Scientist: The target is an ABM domain-containing protein from Bacteroidota: MIVRLTYISFTKENVDQAKKIYREEVVPVVKVQKGNLDCRLLEPMDNSDEYISMTTWETKADSDAYESSGKYKELVEKIKKDFAKKPVLKVYTTESILEHAH

The starting binder is a nanobody: QLQLVESGGGLVQPGGSLRLSCEASGFSVTSSVMYWYRQAPGKQRELVAFIDRDNYTYYADSVKGRFTISRDNAKNTVYLQMNSLRPEDTAIYYCVTALSEDQRYDLYWGKGTPVTVSS

Predicted complex (target, then binder):
Amino acid sequence: MIVRLTYISFTKENVDQAKKIYREEVVPVVKVQKGNLDCRLLEPMDNSDEYISMTTWETKADSDAYESSGKYKELVEKIKKDFAKKPVLKVYTTESILEHAH
Amino acid sequence: QLQLVESGGGLVQPGGSLRLSCEASGFSVTSSVMYWYRQAPGKQRELVAFIDRDNYTYYADSVKGRFTISRDNAKNTVYLQMNSLRPEDTAIYYCVTALSEDQRYDLYWGKGTPVTVSS
Repeated sequence: MIVRLTYISFTKENVDQAKKIYREEVVPVVKVQKGNLDCRLLEPMDNSDEYISMTTWETKADSDAYESSGKYKELVEKIKKDFAKKPVLKVYTTESILEHAH
Repeated sequence: QLQLVESGGGLVQPGGSLRLSCEASGFSVTSSVMYWYRQAPGKQRELVAFIDRDNYTYYADSVKGRFTISRDNAKNTVYLQMNSLRPEDTAIYYCVTALSEDQRYDLYWGKGTPVTVSS
């Protein structure tokens, strides 16, 4: 399973609008992408922490296709005007154990 | 009470056209995001198109250039104009909207209108 985490800082005045766009327009588009398992906006419990858009994917190929198709960029652009700073993407796998694991 | 009623489905030959209608009651189509989804037999539901409150439109890659979503605010109705229809467009088509902002994200689904594209 591949996990994509996009770290997002919203401006205070735009956060409610950005959450609405995420729920109503981003989530529906992501959920129909090949191999998508989940799409959630993580809301910080601490006001000093960032929001995280979490998407999970069945395979690396599905995650890569989501980016290379331009869909990821298109969806970031829908809410980009509400960002306080440039978002950061980090990509993880849940299957990281190698045959020589220590 | 919120209601979505789809119509305009039917049997059509490949290359033909259909116009689907979705009449809404209990809310204004101008105050929500309106979606069309479809489900072919044995397949998952897929997003076809949506129109948001600012008239931004989205189309799935499989229908882009062939389908057009539109809205008639006076009739509280959303349309899907489907041109150059293909057998793979055969599905039940659903009109869908998001509920109130104060609720969990839930999609409210109409009953669907069947579309069959066959020679």

How does it sit?

Colleague: Every structure and outcome here is a computer prediction rather than a measurement. Numbering runs sequentially along each chain, with no antibody scheme.

The nanobody lies against a helical surface. Its V33 and Y35 in CDR1 and A98 in CDR3 surround target E24, with Y35 hydrogen-bonding to that residue's backbone and covering target P28. In CDR2, F50 and D52 meet target E25, R53 pairs with target E24, Y56 rests on target K78, and Y58 on target V29. Framework L47 covers target P28, V29 and V32, while framework D61 forms a salt bridge with target K71. In CDR3, Y105 lies against target R23 and hydrogen-bonds to its backbone.

Scientist: Tell me what the binder mutations R53D, Y58V and Y105D do to affinity.

Colleague: They lower predicted affinity sharply, leaving no reliable pose. Removing the rings that lie on target V29 and R23 may be costly, but the charge reversal beside target K20 and E24 comes with them, so no single cause stands out.

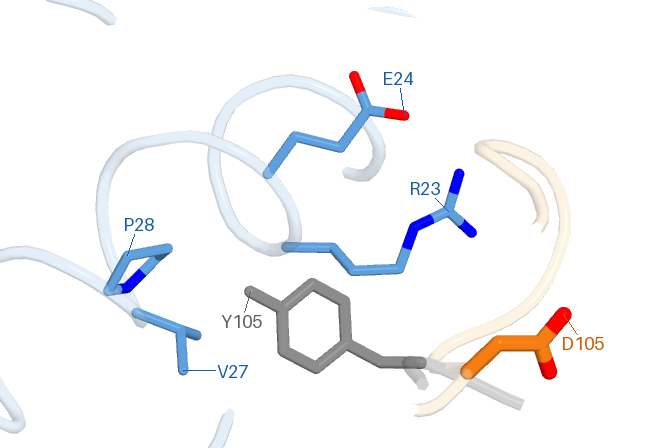
Y105D overlaid on the earlier pose near target R23, E24, V27 and P28, with the old side chain gray, the new orange and target residues blue. The close-ups each come from a single predicted structure, whose polar contacts are dashed; a bond that most other predictions lack is treated as absent in the text.

Scientist: If you tried V33K, F50L and D52N, what would you anticipate for binding?

Colleague: A steep predicted decline, with no settled placement. Lysine might seem to suit target E24, but it is much longer than the valine there, and leucine removes the ring against target E25. Shape may matter more than the added attraction.

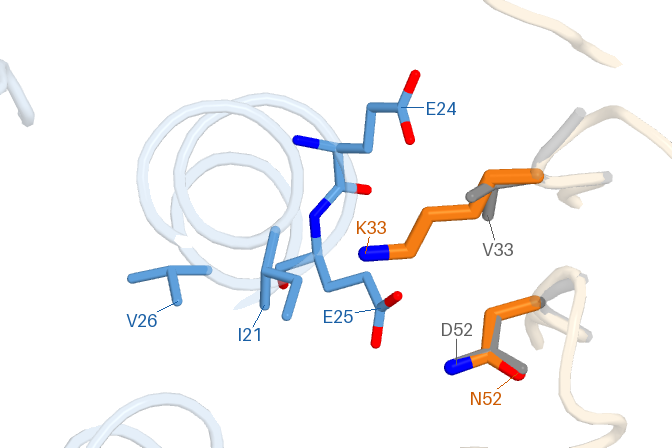
V33K and D52N overlaid on the earlier pose near target I21, E24, E25 and V26.

Scientist: Does the Y56R and A98M variant gain or lose affinity?

Colleague: It gains predicted affinity and becomes the incumbent, the design that new mutations build on. Where alanine meets only target E24, the longer M98 also reaches target R23, and binder Y105 gains a hydrogen bond to that arginine. Binder R56 gives up the tyrosine's contact with target K78 and sits near the similarly charged target K81. Fuller CDR3 packing is a plausible explanation, though neither mutation is tested alone.

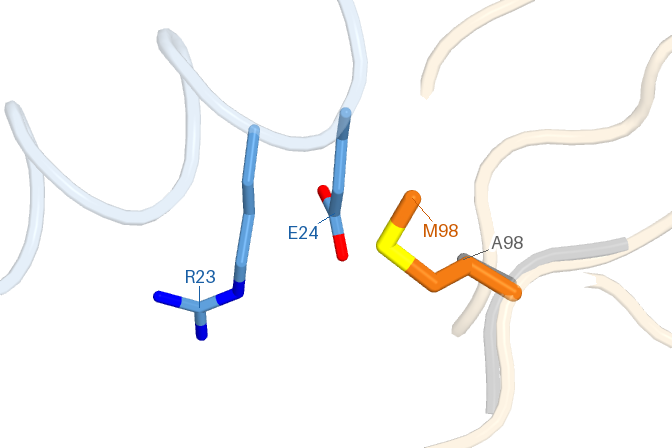
A98M with target R23 and E24.

Scientist: What do V33W, Y58R and Y105F do to affinity?

Colleague: They lower it greatly in the prediction, and the pose becomes uncertain. Tryptophan may crowd target E24, arginine puts charge beside the hydrophobic target V29, and phenylalanine removes the hydroxyl from the ring against target R23. Any of these could contribute.

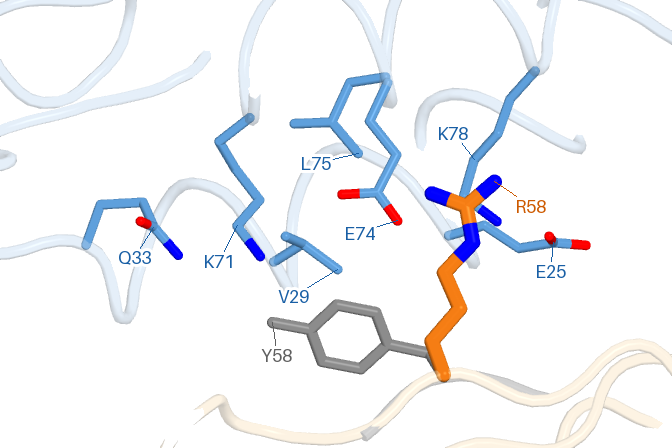
Y58R overlaid on the earlier pose near target E25, V29, K71 and K78.

Scientist: What would you anticipate from R53D, E101L and D106V?

Colleague: A large decline in modelled binding. R53D removes the salt bridge to target E24, but also a positive charge near target K20. Binder E101 and D106 in CDR3 have no lasting target contact to lose. Without a dependable new pose, the contacts don't explain this drop.

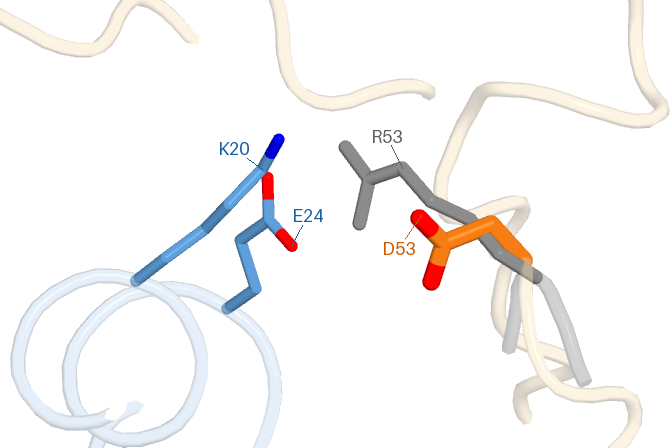
R53D overlaid on the earlier pose near target K20 and E24.

Scientist: Explain whether T30S, V33T and D52S gain or lose affinity against the incumbent.

Colleague: They gain computed affinity, and all are carried forward. Threonine is about valine's size, so binder T33 keeps the fit against target E24 while adding a hydrogen bond. D52S removes a negative charge beside target E25, which now forms a salt bridge with binder R56. Both changes plausibly suit this acidic patch. Binder position 30 stays out of regular contact.

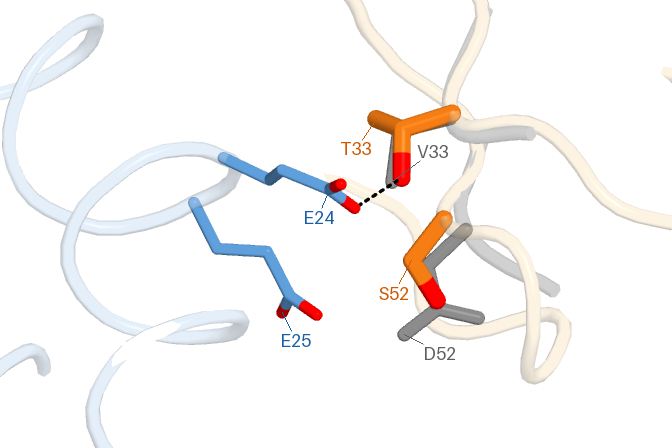
V33T and D52S with target E24 and E25.

Scientist: Tell me what Y35D, F50N and D54E do to affinity.

Colleague: They cut predicted affinity heavily, and no clear pose emerges. The rings lying on target E24, E25 and P28 give way to small polar groups, including an acid near those glutamates. That seems likelier to matter than lengthening binder D54, which only brushes target Q17.

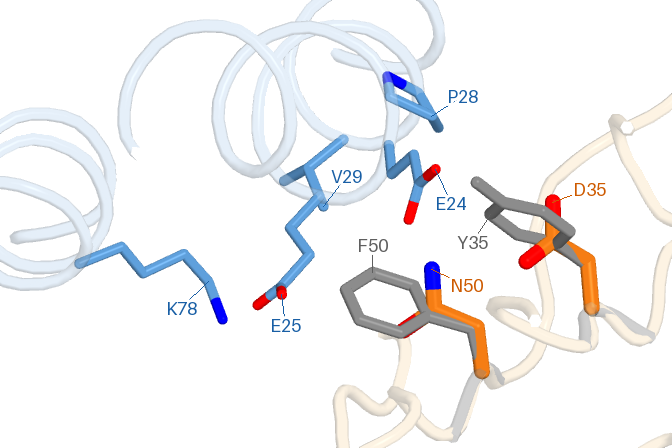
F50N and Y35D overlaid on the earlier pose near target E24, E25, P28 and V29.

Scientist: If you tried S52N, R56K and M98E, what would you expect?

Colleague: Much weaker predicted binding, with no trustworthy placement. M98E puts a negative charge where methionine lies against target R23 and E24. The other mutations alter both the small serine beside target E25 and the arginine paired with it, so they may share the blame.

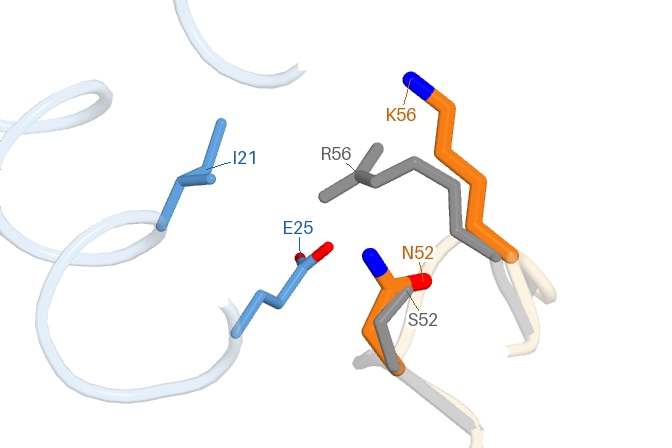
R56K and S52N overlaid on the earlier pose near target I21 and E25.

Scientist: Does the R53D, D54E and S100L variant gain or lose affinity?

Colleague: It is predicted to gain, and becomes the incumbent. Binder position 53 switches partners: aspartate pairs with target K20 and accepts a like charge at target E24, the reverse of arginine's arrangement. Binder E54 still only grazes target Q17, L100 in CDR3 makes no regular contact, and binder S52 eases away from target E25. Since R53D also appears in rounds that fare badly, its companions or background seem to matter.

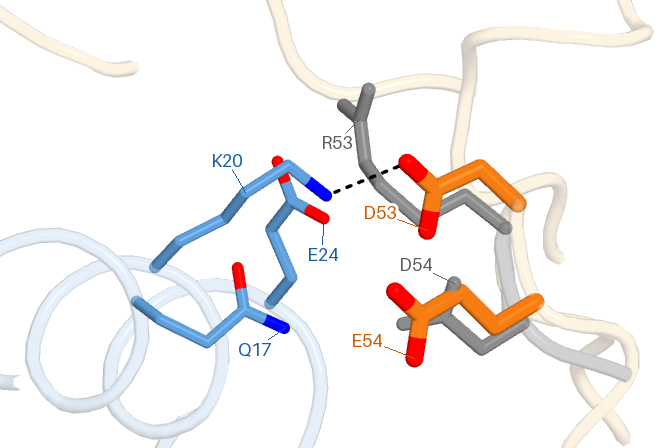
R53D and D54E with target Q17, K20 and E24.

Scientist: What do Y35Q and S52T do to affinity?

Colleague: They lower modelled affinity substantially. Glutamine loses the tyrosine's hydrogen bond to the target E24 backbone and scarcely reaches target P28. Binder M98 also leaves target E24, and binder D61 loses target K71. Although the new threonine meets target E25, the tyrosine's loss appears to loosen the wider interface.

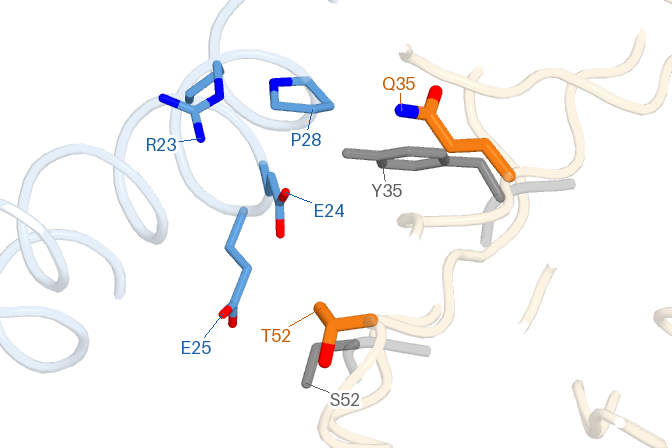
Y35Q and S52T with target R23, E24, E25 and P28.

Scientist: What outcome would you anticipate from D53S and E101L?

Colleague: Essentially no change in predicted binding, so the incumbent stays. Serine replaces the salt bridge to target K20 with a hydrogen bond and removes the like charge near target E24, effects that may cancel. Binder R56 picks up target I21, while binder position 101 remains uninvolved.

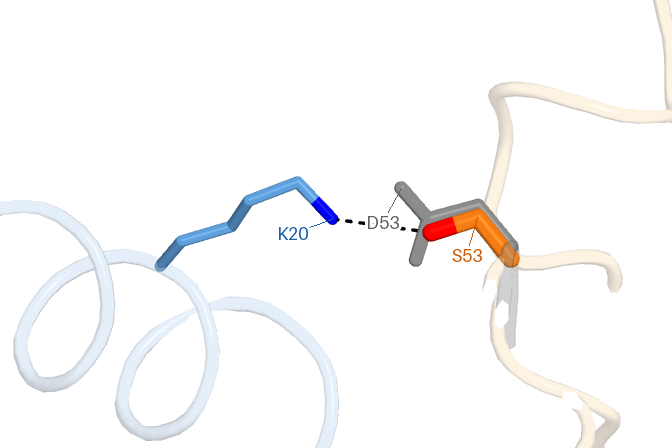
D53S with target K20.

Scientist: Explain whether D53E, E54S and Y105E gain or lose affinity.

Colleague: They lose predicted affinity. Binder E53 keeps the same charged neighbours, and binder S54 gives up only a glancing touch on target Q17. Y105E is the likelier cause, because glutamate still lies against target R23 but lacks the tyrosine's ring and hydrogen bond.

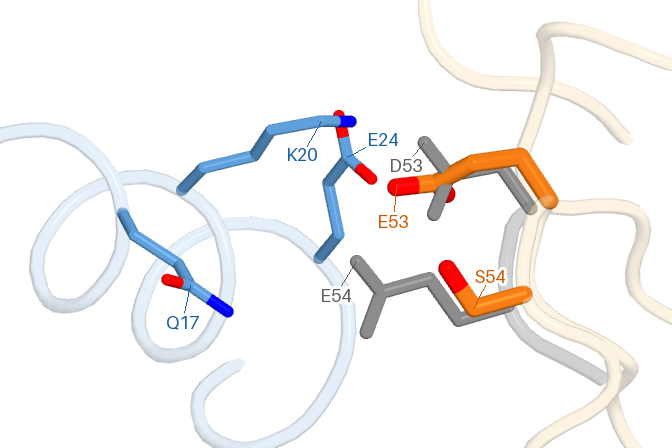
D53E and E54S with target Q17, K20 and E24.

Scientist: Tell me what D53S, E101L and Q103G do to affinity.

Colleague: They leave computed affinity about the same and aren't kept. This time the serine hardly reaches target K20, suggesting that the salt bridge there is dispensable. Positions 101 and 103 in CDR3 make no sustained target contact before or after.

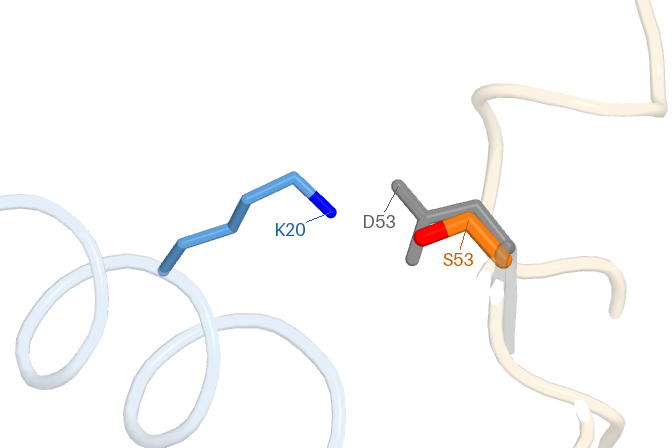
D53S beside target K20.

Scientist: If you tried F50Y and Y58V, what would happen to binding?

Colleague: A large predicted decline. Binder Y50 hydrogen-bonds to target E25 and reaches target E24, but binder V58 leaves target V29, and the nanobody shifts. Its Y37 takes over target P28 and V32 from its L47, and the salt bridge to target K71 breaks. The new hydrogen bonds apparently don't repay the loss of the original seating.

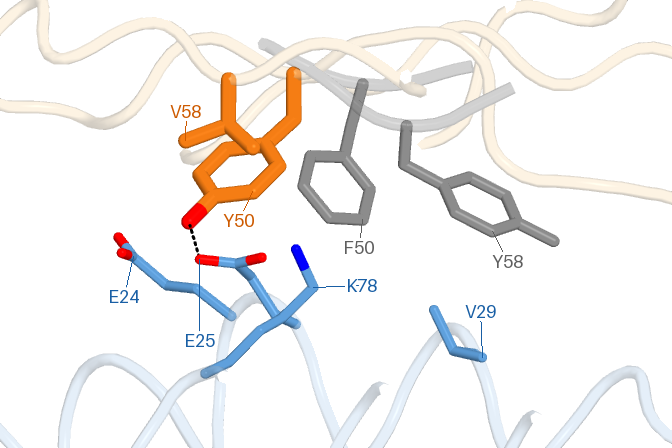
F50Y and Y58V with target E24, E25, V29 and K78.

Scientist: Does the M98A, L99V and D106T variant gain or lose against the incumbent?

Colleague: It loses modelled affinity. Alanine gives up methionine's contacts with target R23 and E24, and binder Y105 loses its hydrogen bond to target R23. Binder R56 and Y105 find some extra packing, while binder positions 99 and 106 stay out of contact. This supports the inference that methionine helps organize the CDR3 contacts.

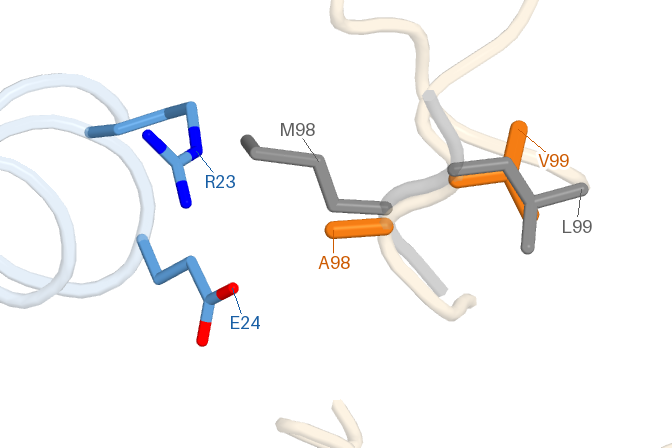
M98A and L99V with target R23 and E24.

Scientist: What do F50H and Y105E do to affinity?

Colleague: They lower predicted affinity greatly. Histidine still meets target E25, and glutamate even forms a salt bridge with target R23, so the contacts alone don't explain it. Perhaps the larger, less polar rings supply packing that charge pairing can't replace.

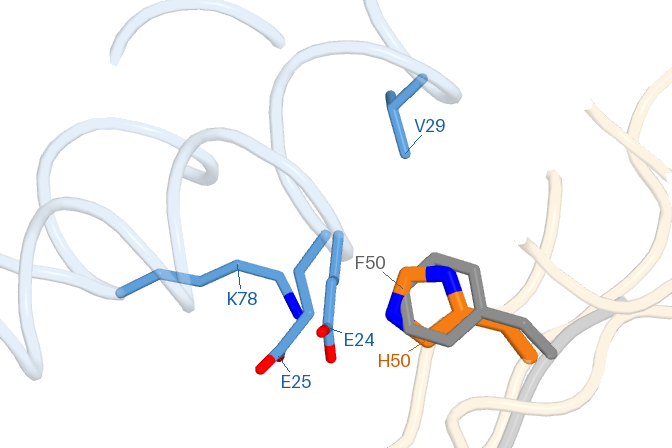
F50H with target E24, E25, V29 and K78.

Scientist: What would you anticipate from T33R, E54Y and Y105T?

Colleague: A severe decline in expected binding, with the pose unresolved. Arginine may be too long for threonine's place against target E24, and Y105T removes the ring on target R23. E54Y also adds bulk near target Q17, to unknown effect.

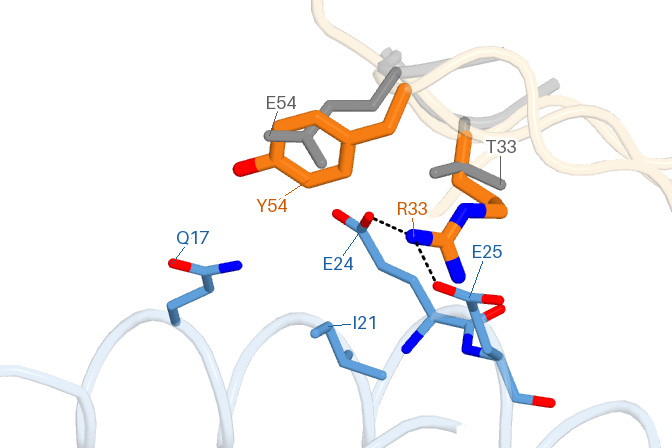
T33R and E54Y overlaid on the earlier pose near target Q17, I21, E24 and E25.

Scientist: Do Y35K and D53M gain or lose affinity?

Colleague: They lose a great deal in the prediction, and no convincing pose remains. Methionine can't pair with target K20, but serine is tolerated at that binder position. Suspicion therefore falls more on lysine, a poor substitute for the flat ring across target E24 and P28.

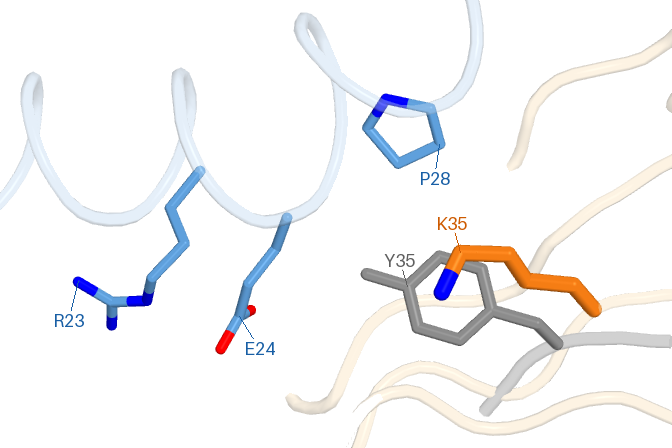
Y35K overlaid on the earlier pose near target R23, E24 and P28.

Scientist: Tell me what F50S, S52M and Y58I do to affinity.

Colleague: They lower computed affinity sharply, and the nanobody moves. Its S50 loses target E25, its M52 meets target E24, and its I58 lies on target E25 instead of V29. Framework Y37 and Q44 find new contacts, but framework L47 leaves target P28 and V32, and the bridge to target K71 goes. The CDR2 rings may help set the orientation.

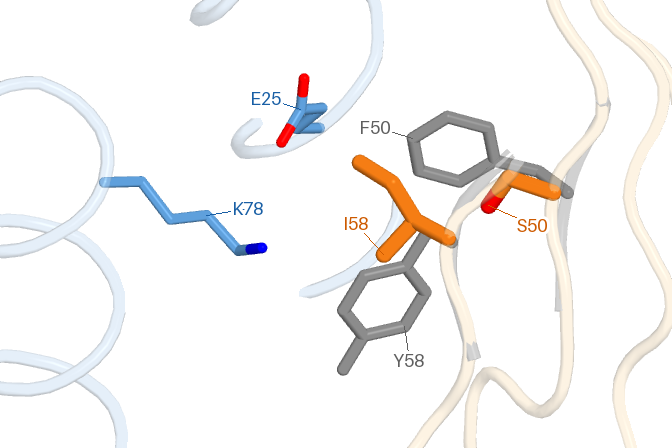
Y58I and F50S near target E25 and K78, with the old binder overlaid on the new pose.

Scientist: Which design comes out best overall?

Colleague: The one carrying T30S, V33T, D52S, R53D, D54E, Y56R, A98M and S100L. It has a confidently modelled interface and far better predicted binding than the start.

Its sequence is: QLQLVESGGGLVQPGGSLRLSCEASGFSVSSSTMYWYRQAPGKQRELVAFISDENRTYYADSVKGRFTISRDNAKNTVYLQMNSLRPEDTAIYYCVTMLLEDQRYDLYWGKGTPVTVSS

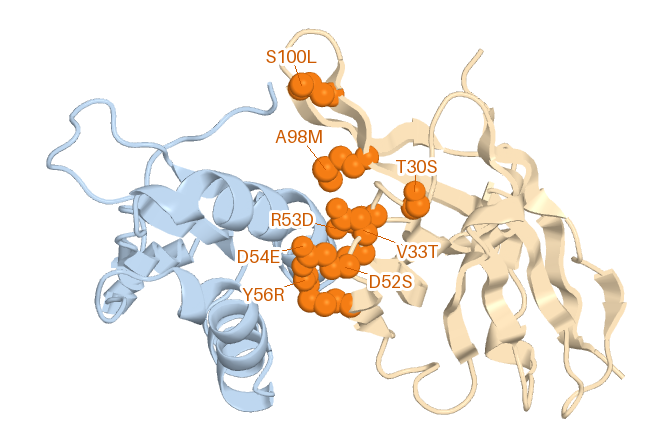
The final complex, with the target pale blue, the binder pale orange and side chains that differ from the start as orange spheres.

Scientist: What does this target want from a binder?

Colleague: The predictions favor aromatic packing: binder Y35 on target E24 and P28, binder F50 on target E25, binder Y58 on target V29, and binder Y105 on target R23. Every variant replacing any of these fares worse, though always alongside other mutations.

Around those rings, they favor a small hydrogen-bonding threonine at binder position 33 for target E24, and a long, uncharged methionine at 98 across target R23 and E24. Near target E25, they prefer a small neutral residue at binder position 52 with arginine at 56. The preferred pose also keeps framework L47 on the hydrophobic patch and framework D61 paired with target K71. Binder position 53 accepts aspartate or serine beside target K20.

The predictions argue against bulk at binder position 33, alanine or glutamate at 98, and trading away the rings for a possible salt bridge or hydrogen bond.